Client: The target is GSK3-beta interaction protein: MEVDCKPEDLSKCSYDERCVELGEVKDMRLEAEAVVNDVLFAVSDMHVSHNLSSGLDVAYINVETREGNRYCLELTEAGLKVVGHTFDKVNDGLSSQYHETVYSLLDSLSPGYREAFGNALLQRLERLKQNGQ

The starting minibinder is: SKRELREIIKRLYIYWSNRYGEEVKELFEELYELGNGPDSDKEEMMRVLEKILEKFKDNEELKRFIELLMEIIREQ

The predicted pose of the binder on its target:
Amino acid sequence: MEVDCKPEDLSKCSYDERCVELGEVKDMRLEAEAVVNDVLFAVSDMHVSHNLSSGLDVAYINVETREGNRYCLELTEAGLKVVGHTFDKVNDGLSSQYHETVYSLLDSLSPGYREAFGNALLQRLERLKQNGQ
Amino acid sequence: SKRELREIIKRLYIYWSNRYGEEVKELFEELYELGNGPDSDKEEMMRVLEKILEKFKDNEELKRFIELLMEIIREQ
């Protein structure tokens, strides 16, 4: 059994790739960790919830924006949505829309997120310019 | 360096696509595709960037990002 293949976005991935296609289910816990790692620089705190039950089809992420606002997010194949306004708690009465990406969701919640993202992008551009090519 | 350029183009797409409609998305998607090949087509990338500047010349923040990227590509 060779399941050492990389299923990340080698899941575009059609092989070696090959072992990925044999019935593996998308793991939202792994997706949640990737989401956190991708945008942690632009928020005050962010981490996958270990207190809420996560699995292959759903994960929960706690985030504190630079404004100091806290959210609990739900991540599924439908995307991300706010499910609470405290860490580790789902408010069943909350009605919110799924966003396809964490970027869309955080941009809607946090001007500080957008500012940090833009500043980091400018820094990347300036570093690339200094390094030549 | 090509990898960092591709990452910057991806981040530009992320940063601006949520703010602007389909017109900006299509131009950045074209730019991303041009930058993903093993040999980037720098002349075509510059043309796409000029289209973005022309279309959105009243947006100083976007202009700043695009002009920096054009300078980097010009120096390759």
């Amino acid at each position: 059994m060779e399941v050492d293949c990389k299923p990340e976005d080698l899941s575009k991935c059609s092989y070696d790739e090959r072992c990925v296609e044999l019935g593996e289910v998308k793991d939202m816990r792994l997706e949640a960790e990737a989401v956190v790692n991708d945008v942690l620089f632009a928020v005050s705190d962010m981490h996958v919830s270990h207190n809420l039950s996560s699995g292959l089809d759903v994960a929960y992420i706690n985030v504190e924006t630079r404004e100091g606002n806290r959210y609990c997010l739900e991540l599924t194949e439908a995307g991300l949505k706010v499910v609470g306004h405290t860490f580790d708690k789902v408010n069943d009465g909350l009605s919110s829309q799924y966003h396809e990406t964490v970027y869309s969701l955080l941009d809607s919640l946090s001007p500080g997120y957008r500012e940090a993202f833009g500043n980091a992008l400018l820094q990347r551009l300036e570093r690339l310019k200094q390094n030549g090519q | 360096s090509k990898r960092e350029l591709r990452e910057i183009i991806k981040r530009l797409y992320i940063y601006w696509s949520n703010r602007y409609g389909e017109e900006v998305k299509e131009l950045f998607e074209e730019l991303y595709e041009l930058g993903n090949g093993p040999d980037s087509d720098k002349e075509e990338m510059m043309r796409v960037l000029e289209k973005i500047l022309e279309k959105f010349k009243d947006n100083e923040e976007l202009k700043r990002f695009i002009e920096l990227l054009m300078e980097i590509i010009r120096e390759q």

Consultant: Every structure and effect on binding discussed here is a computed prediction, not a measurement.

Client: Should I14L/Y15F bind worse than the starting design, our template? In binder helix 1, I14 packs against target Y103 and F117. Y15 lies against target R114, F117 and G118, its backbone hydrogen-bonding to R114.

Consultant: Yes, it is predicted to bind far worse. L14 keeps Y103 but loses F117, while F15 keeps its packing without the hydrogen bond. Isoleucine's branching may fit better than leucine's, though neither replacement is tested alone.

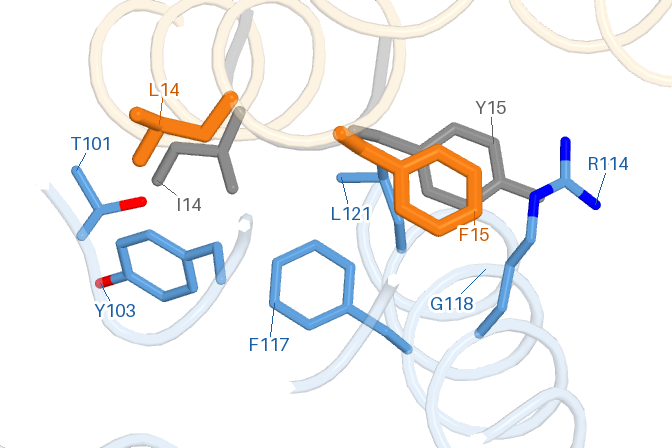
I14L/Y15F near target Y103, R114 and F117, with old side chains gray, new ones orange and target residues blue. Each close-up shows one of several predicted models, with close polar atoms joined by dashes; the text follows the consensus of the predictions, so the two can differ.

Client: Does Y15D/W16Q disrupt association? Y15 covers target R114, F117 and G118, while W16 only grazes R114.

Consultant: Yes, severely in the prediction, which finds no reliable bound arrangement. Putting a small, charged aspartate where a ring covers a largely nonpolar surface is a likely cause.

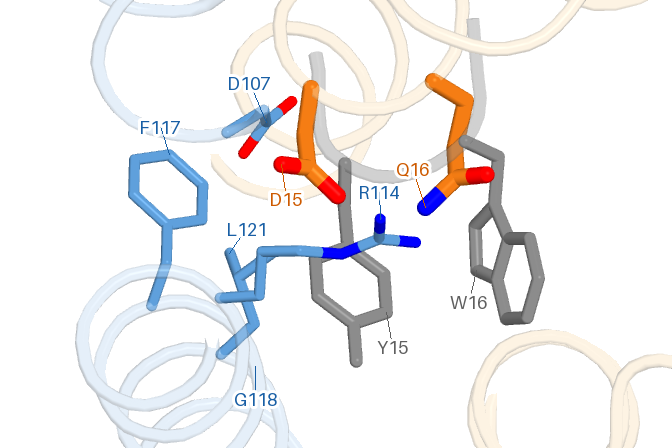
Y15D/W16Q near target R114, F117 and G118.

Client: Briefly: E4D/I8L/R11Q and binding? In helix 1, E4 pairs with target R124 and touches L128, and I8 sits against target R124, L125 and L128. R11 forms a salt bridge with target D38 and packs against F117 and L121, close to the like-charged R124.

Consultant: Predicted to impair it greatly. L8 keeps its partners, but D4 retains only L128 and Q11 only F117. The shorter aspartate and uncharged glutamine lose their salt bridges, which probably outweighs a new one between binder R19 and target D107.

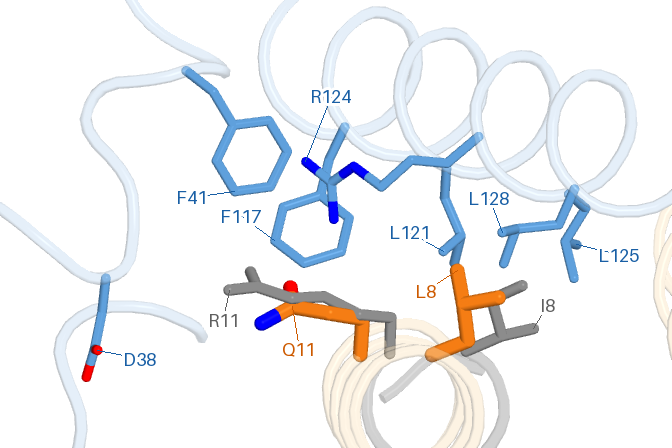
I8L and R11Q near target D38, F117, L121, R124 and L125.

Client: Rate L5F/L69K: helps, hurts, or neutral? L5 just brushes target L128, and L69, in helix 4, rests on target L125.

Consultant: It hurts badly in the prediction, leaving the binder's placement uncertain. Lysine may bring charge into a greasy patch, or phenylalanine may crowd it.

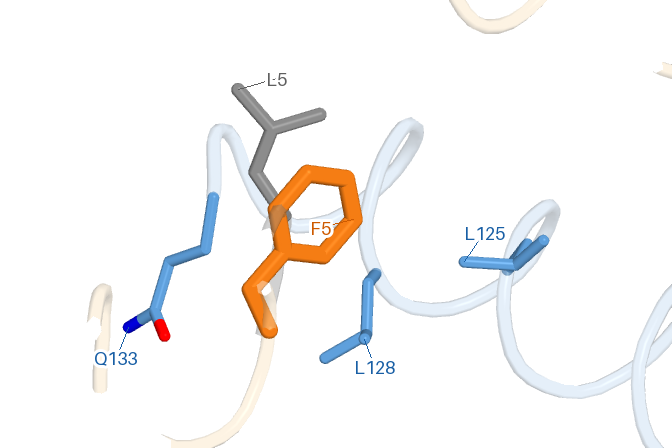
L5F near target L125, L128 and Q133.

Client: In deciding what to keep, should we expect R11Q/Q76P to bind worse than the template? R11 bridges to target D38, and the terminal Q76 hardly reaches target Q133.

Consultant: Yes, far worse is the prediction. Q11 still packs against F117 and L121 but loses the D38 bridge, binder E4 loses its bridge to target R124, and P76 makes no lasting contact. Since Q76 contributes so little contact, R11Q is the stronger suspect.

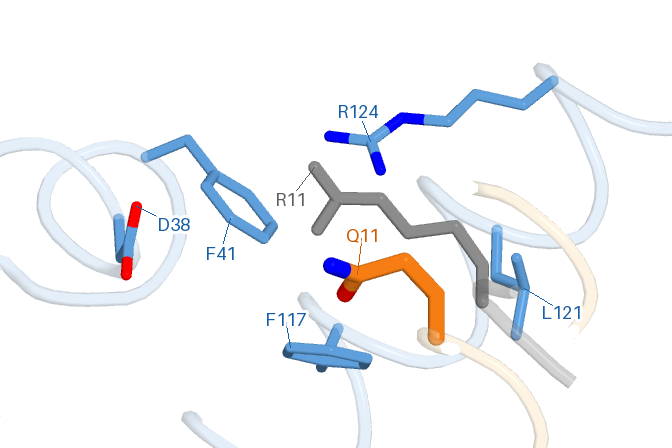
R11Q near target D38, F117, L121 and R124.

Client: Does E4F/I72K disrupt association? E4 pairs with target R124, and I72, in helix 4, lies against target L125, L128 and K129.

Consultant: Yes, association is predicted to weaken. F4 and K72 each touch only L128, though binder R64 gains a salt bridge with target E126. The lost R124 pairing could contribute, as could placing lysine near the positive K129.

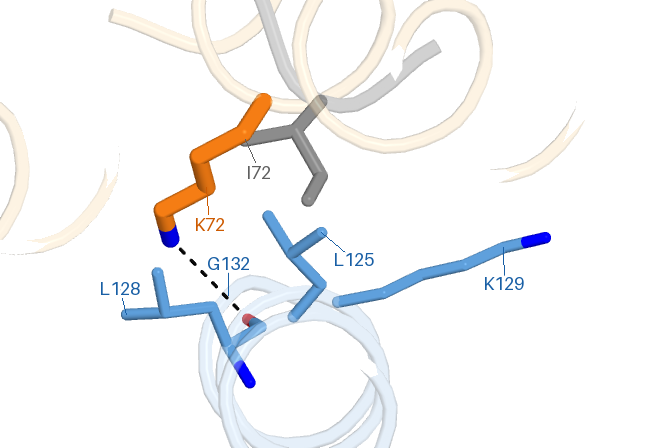
I72K near target L125, L128 and K129.

Client: Briefly: E7W/I14F/Q76K and binding? E7 skims target R124, I14 contacts target Y103 and F117, and Q76 skims target Q133.

Consultant: A large predicted loss. W7 settles against R124, K76 finds no stable partner, and F14 keeps only Y103. Like leucine, phenylalanine here loses F117, suggesting a shape preference, though the other replacements may share responsibility.

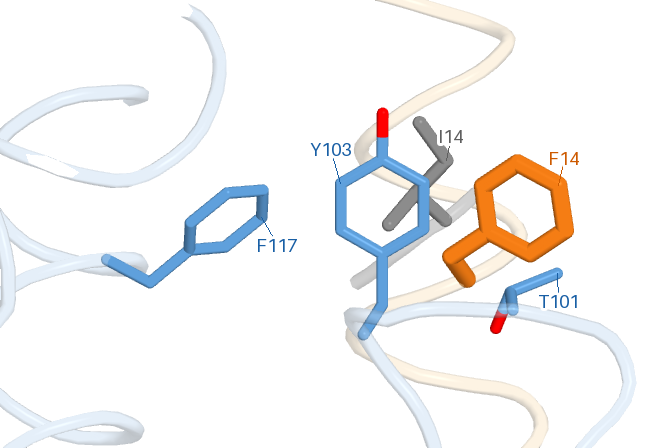
I14F near target Y103 and F117.

Client: How do you rate I8H/F65W/Q76M? I8 meets target R124, L125 and L128, and Q76 is peripheral. F65, in helix 4, nestles among target G118, L121, L122 and L125.

Consultant: It is predicted to hurt greatly, and no dependable complex emerges. Histidine may be too polar for those leucines, and tryptophan too large for the hollow beside G118.

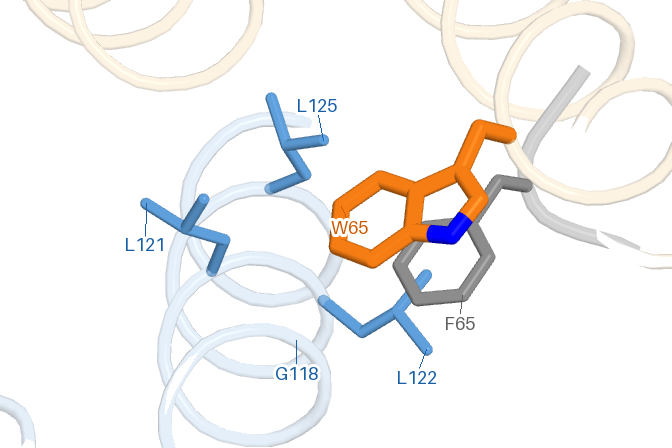
F65W near target G118, L121, L122 and L125.

Client: Should R11Q/Y15F bind worse than the template? R11 contacts target D38, F117 and L121, while Y15 contacts target R114, F117 and G118.

Consultant: Yes, much worse by prediction. Q11 touches L121 and hydrogen-bonds to R124 but loses D38 and F117. F15 loses R114, and the bridge from binder E4 to target R124 goes too. The missing D38 pairing recurs with every R11Q mutant, making it a plausible cause.

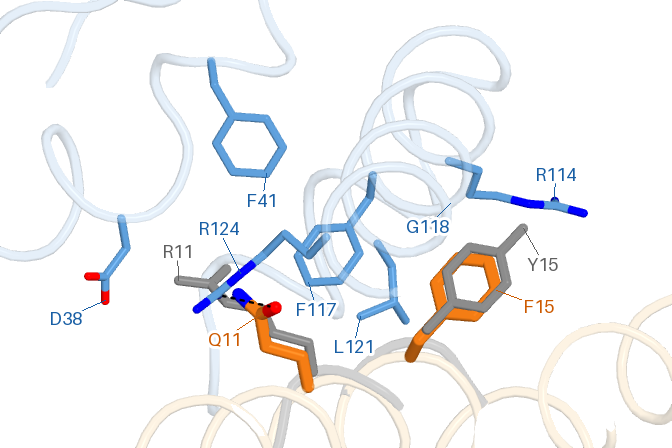
R11Q/Y15F near target D38, R114, F117, L121 and R124.

Client: Does R11K/F65I disrupt association? R11 pairs with target D38, and F65 fills the space by target G118, L121, L122 and L125.

Consultant: Yes, the predicted disruption is large. K11 preserves arginine's contacts, salt bridge included, but I65 loses L121. Binder I8 also slips off target L128, and I14 off F117. Perhaps the branched isoleucine seats the helices poorly, or lysine is an imperfect substitute. Keeping the charge does not suffice here.

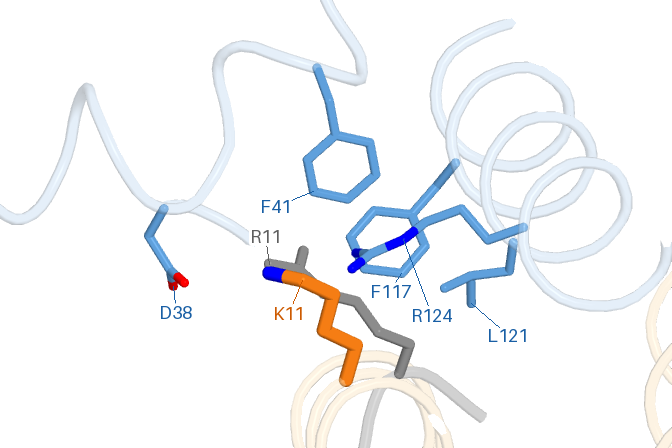
R11K near target D38, F117, L121 and R124.

Client: Briefly: F65W/Q76K and binding? F65 sits by target G118 and the surrounding leucines, while Q76 scarcely meets target Q133.

Consultant: Predicted to impair it severely, with no trustworthy bound position. Both tryptophan mutants behave this way, which points toward crowding at position 65.

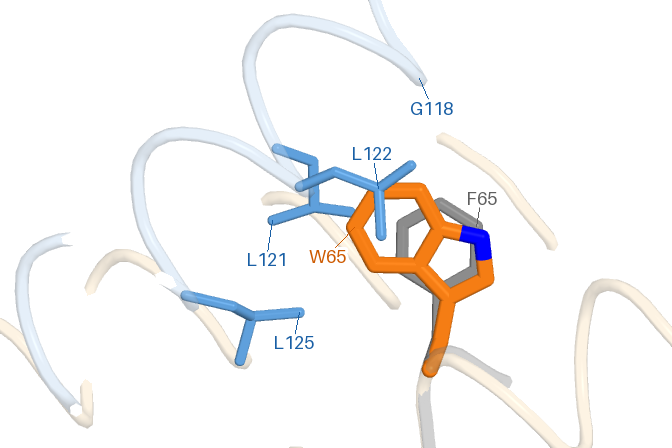
F65W, laid onto the template's pose, near target G118, L121, L122 and L125.

Client: Rate F65M/E75Q: helps, hurts, or neutral? F65 contacts target G118, L121, L122 and L125, and E75, late in helix 4, grazes target Q133.

Consultant: It helps predicted binding and becomes the template. M65 keeps all those partners, while Q75 hydrogen-bonds to the backbone of target K129 and touches G132. Binder I8 and Y15 gain target L121, and R64 pairs with E126, although E4 loses its R124 bridge and L69 loses L125. Flexible methionine may let the helices settle, and glutamine can donate a hydrogen bond that glutamate cannot. Either could explain the gain.

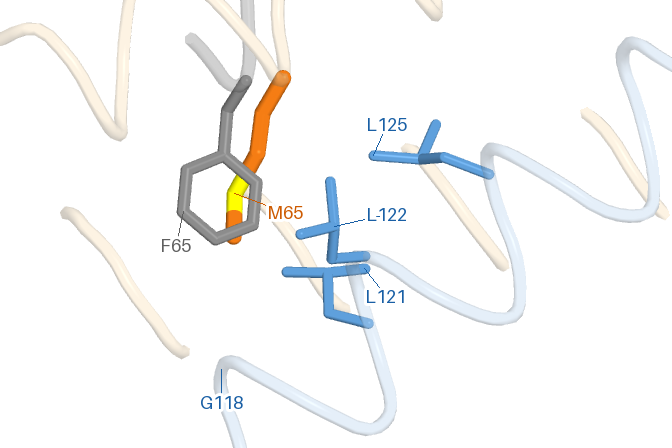
F65M near target G118, L121, L122 and L125.

Client: Should Y15F/M65H bind worse than this new template? Y15 lies against target R114, F117, G118 and L121, and M65 against target G118, L121, L122 and L125.

Consultant: No, about the same is predicted, so the template stays. F15 keeps its packing without the backbone hydrogen bond to R114, and H65 loses only G118. Tyrosine's hydroxyl seems dispensable here, which suggests the partner replacements mattered in the earlier Y15F mutants.

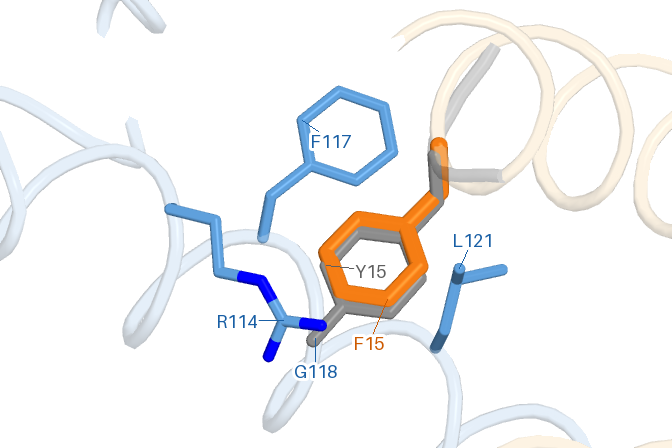
Y15F near target R114, F117, G118 and L121, with the template laid onto the new pose.

Client: Does N18L/V24I/F56Y disrupt association? N18, in helix 1, touches target S104. V24 in helix 2 and F56 in helix 3 have no lasting target contact.

Consultant: No, association is predicted to improve, and this becomes the template. L18 spreads across target Y103, S104 and D107, while I24 and Y56 stay off the interface. Binder K10 gains target L10 and a salt bridge with E17, and R19 pairs with D107, though Y15 loses its backbone hydrogen bond. Leucine's nonpolar surface probably suits the Y103 ring, but the other replacements could act through the binder's fold.

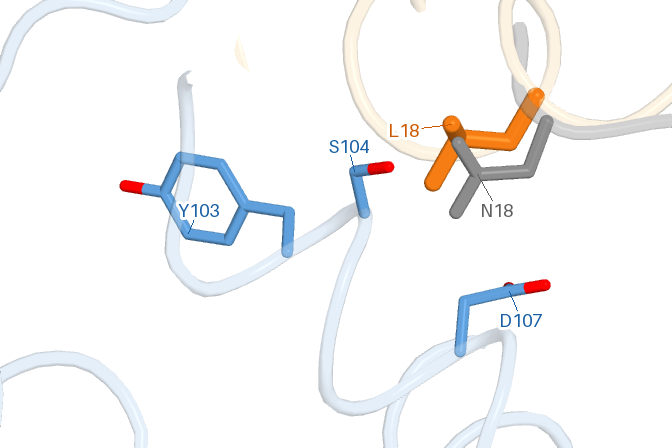
N18L near target Y103, S104 and D107.

Client: Briefly: R11V/L12V/E71Y and binding? R11 pairs with target D38, L12 rests on target L121, and E71, in helix 4, pairs with target K129.

Consultant: A steep predicted drop. V11 still touches F117 and L121, V12 touches L121 and Y71 touches K129, but both salt bridges vanish. Binder K10 also loses its bridge to target E17, I14 loses F117 and Y15 loses R114. Nonpolar contact apparently cannot replace the charge pairs, and valine may also weaken the helix.

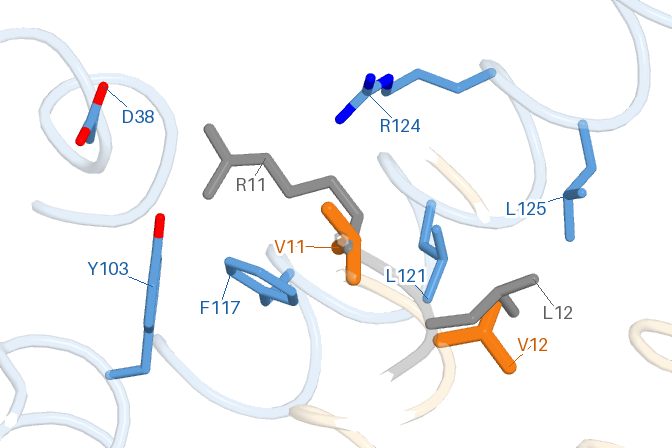
R11V/L12V near target D38, F117 and L121.

Client: How do you rate E7F/L68A/I72G? E7 brushes target R124. In helix 4, L68 contacts target L125 and E126, and I72 contacts target L125, L128 and K129.

Consultant: Neutral in the prediction, so the template stands. A68 and G72 hardly reach the target, but F7 lies against R124 and binder E4 regains its bridge there. These gains may compensate, or this end of helix 4 may matter little. The earlier I72K/E4F loss therefore need not reflect missing isoleucine packing.

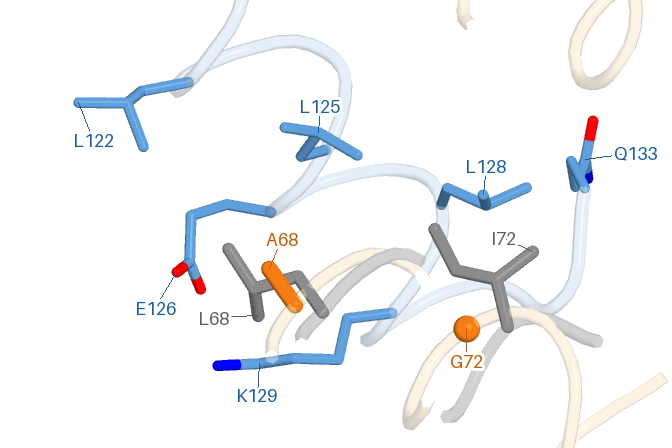
L68A/I72G near target L125, E126, L128 and K129.

Client: Should K2Y/L69V/Q75H bind worse than the template? K2 has no stable target contact, L69 again rests on target L125, and Q75 hydrogen-bonds to the backbone of target K129.

Consultant: No, predicted binding is about the same, and the template is unchanged. Y2 and H75 make no lasting contact and V69 only skims L125, while binder L5 gains target L128. The Q75 hydrogen bond thus appears optional, and position 69 tolerates a smaller nonpolar side chain.

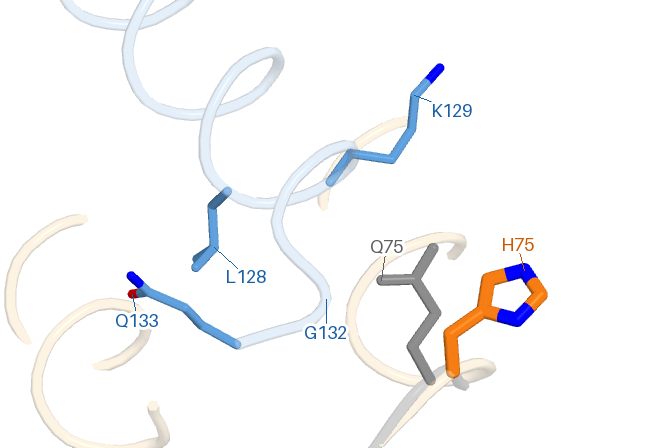
Q75H near target L128, K129, G132 and Q133.

Client: Which design is best overall?

Consultant: The one carrying N18L/V24I/F56Y/F65M/E75Q. Its modelled interface is confident, and it is predicted to bind far better than the start. Its sequence is: SKRELREIIKRLYIYWSLRYGEEIKELFEELYELGNGPDSDKEEMMRVLEKILEKYKDNEELKRMIELLMEIIRQQ

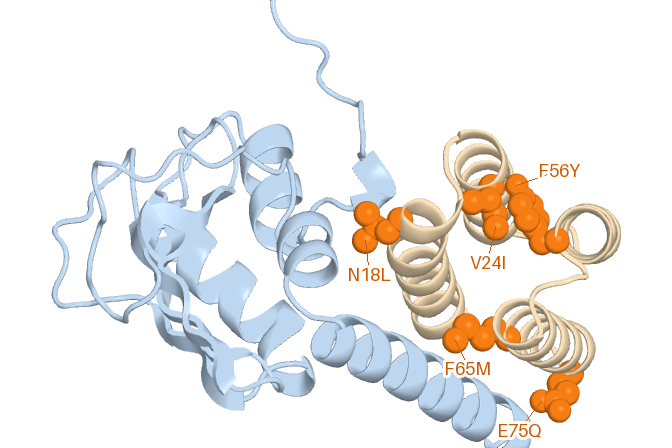
The final complex, with the target pale blue, the binder pale orange and side chains differing from the start as orange spheres.

Client: What does this target want from a binder?

Consultant: The predictions favor nonpolar cover from binder helices 1 and 4 over target F117, G118, L121 and L125, bordered by complementary charges. On helix 1, they favor nonpolar I8 and L12, isoleucine at 14, an aromatic ring at 15 and leucine at 18, beside target Y103. Arginine at 11 both packs and pairs with target D38, and every mutant replacing it fares far worse. On helix 4, methionine suits position 65, with histidine tolerated. Binder K10, R19, R64 and E71 supply salt bridges to target E17, D107, E126 and K129, while positions 68, 69, 72 and 75 allow some trimming or substitution.

The predictions argue against tryptophan or isoleucine at 65, leucine or phenylalanine at 14, aspartate at 15, and lysine at 69 or 72. Because every mutant combines replacements, each of these single-position preferences remains an inference.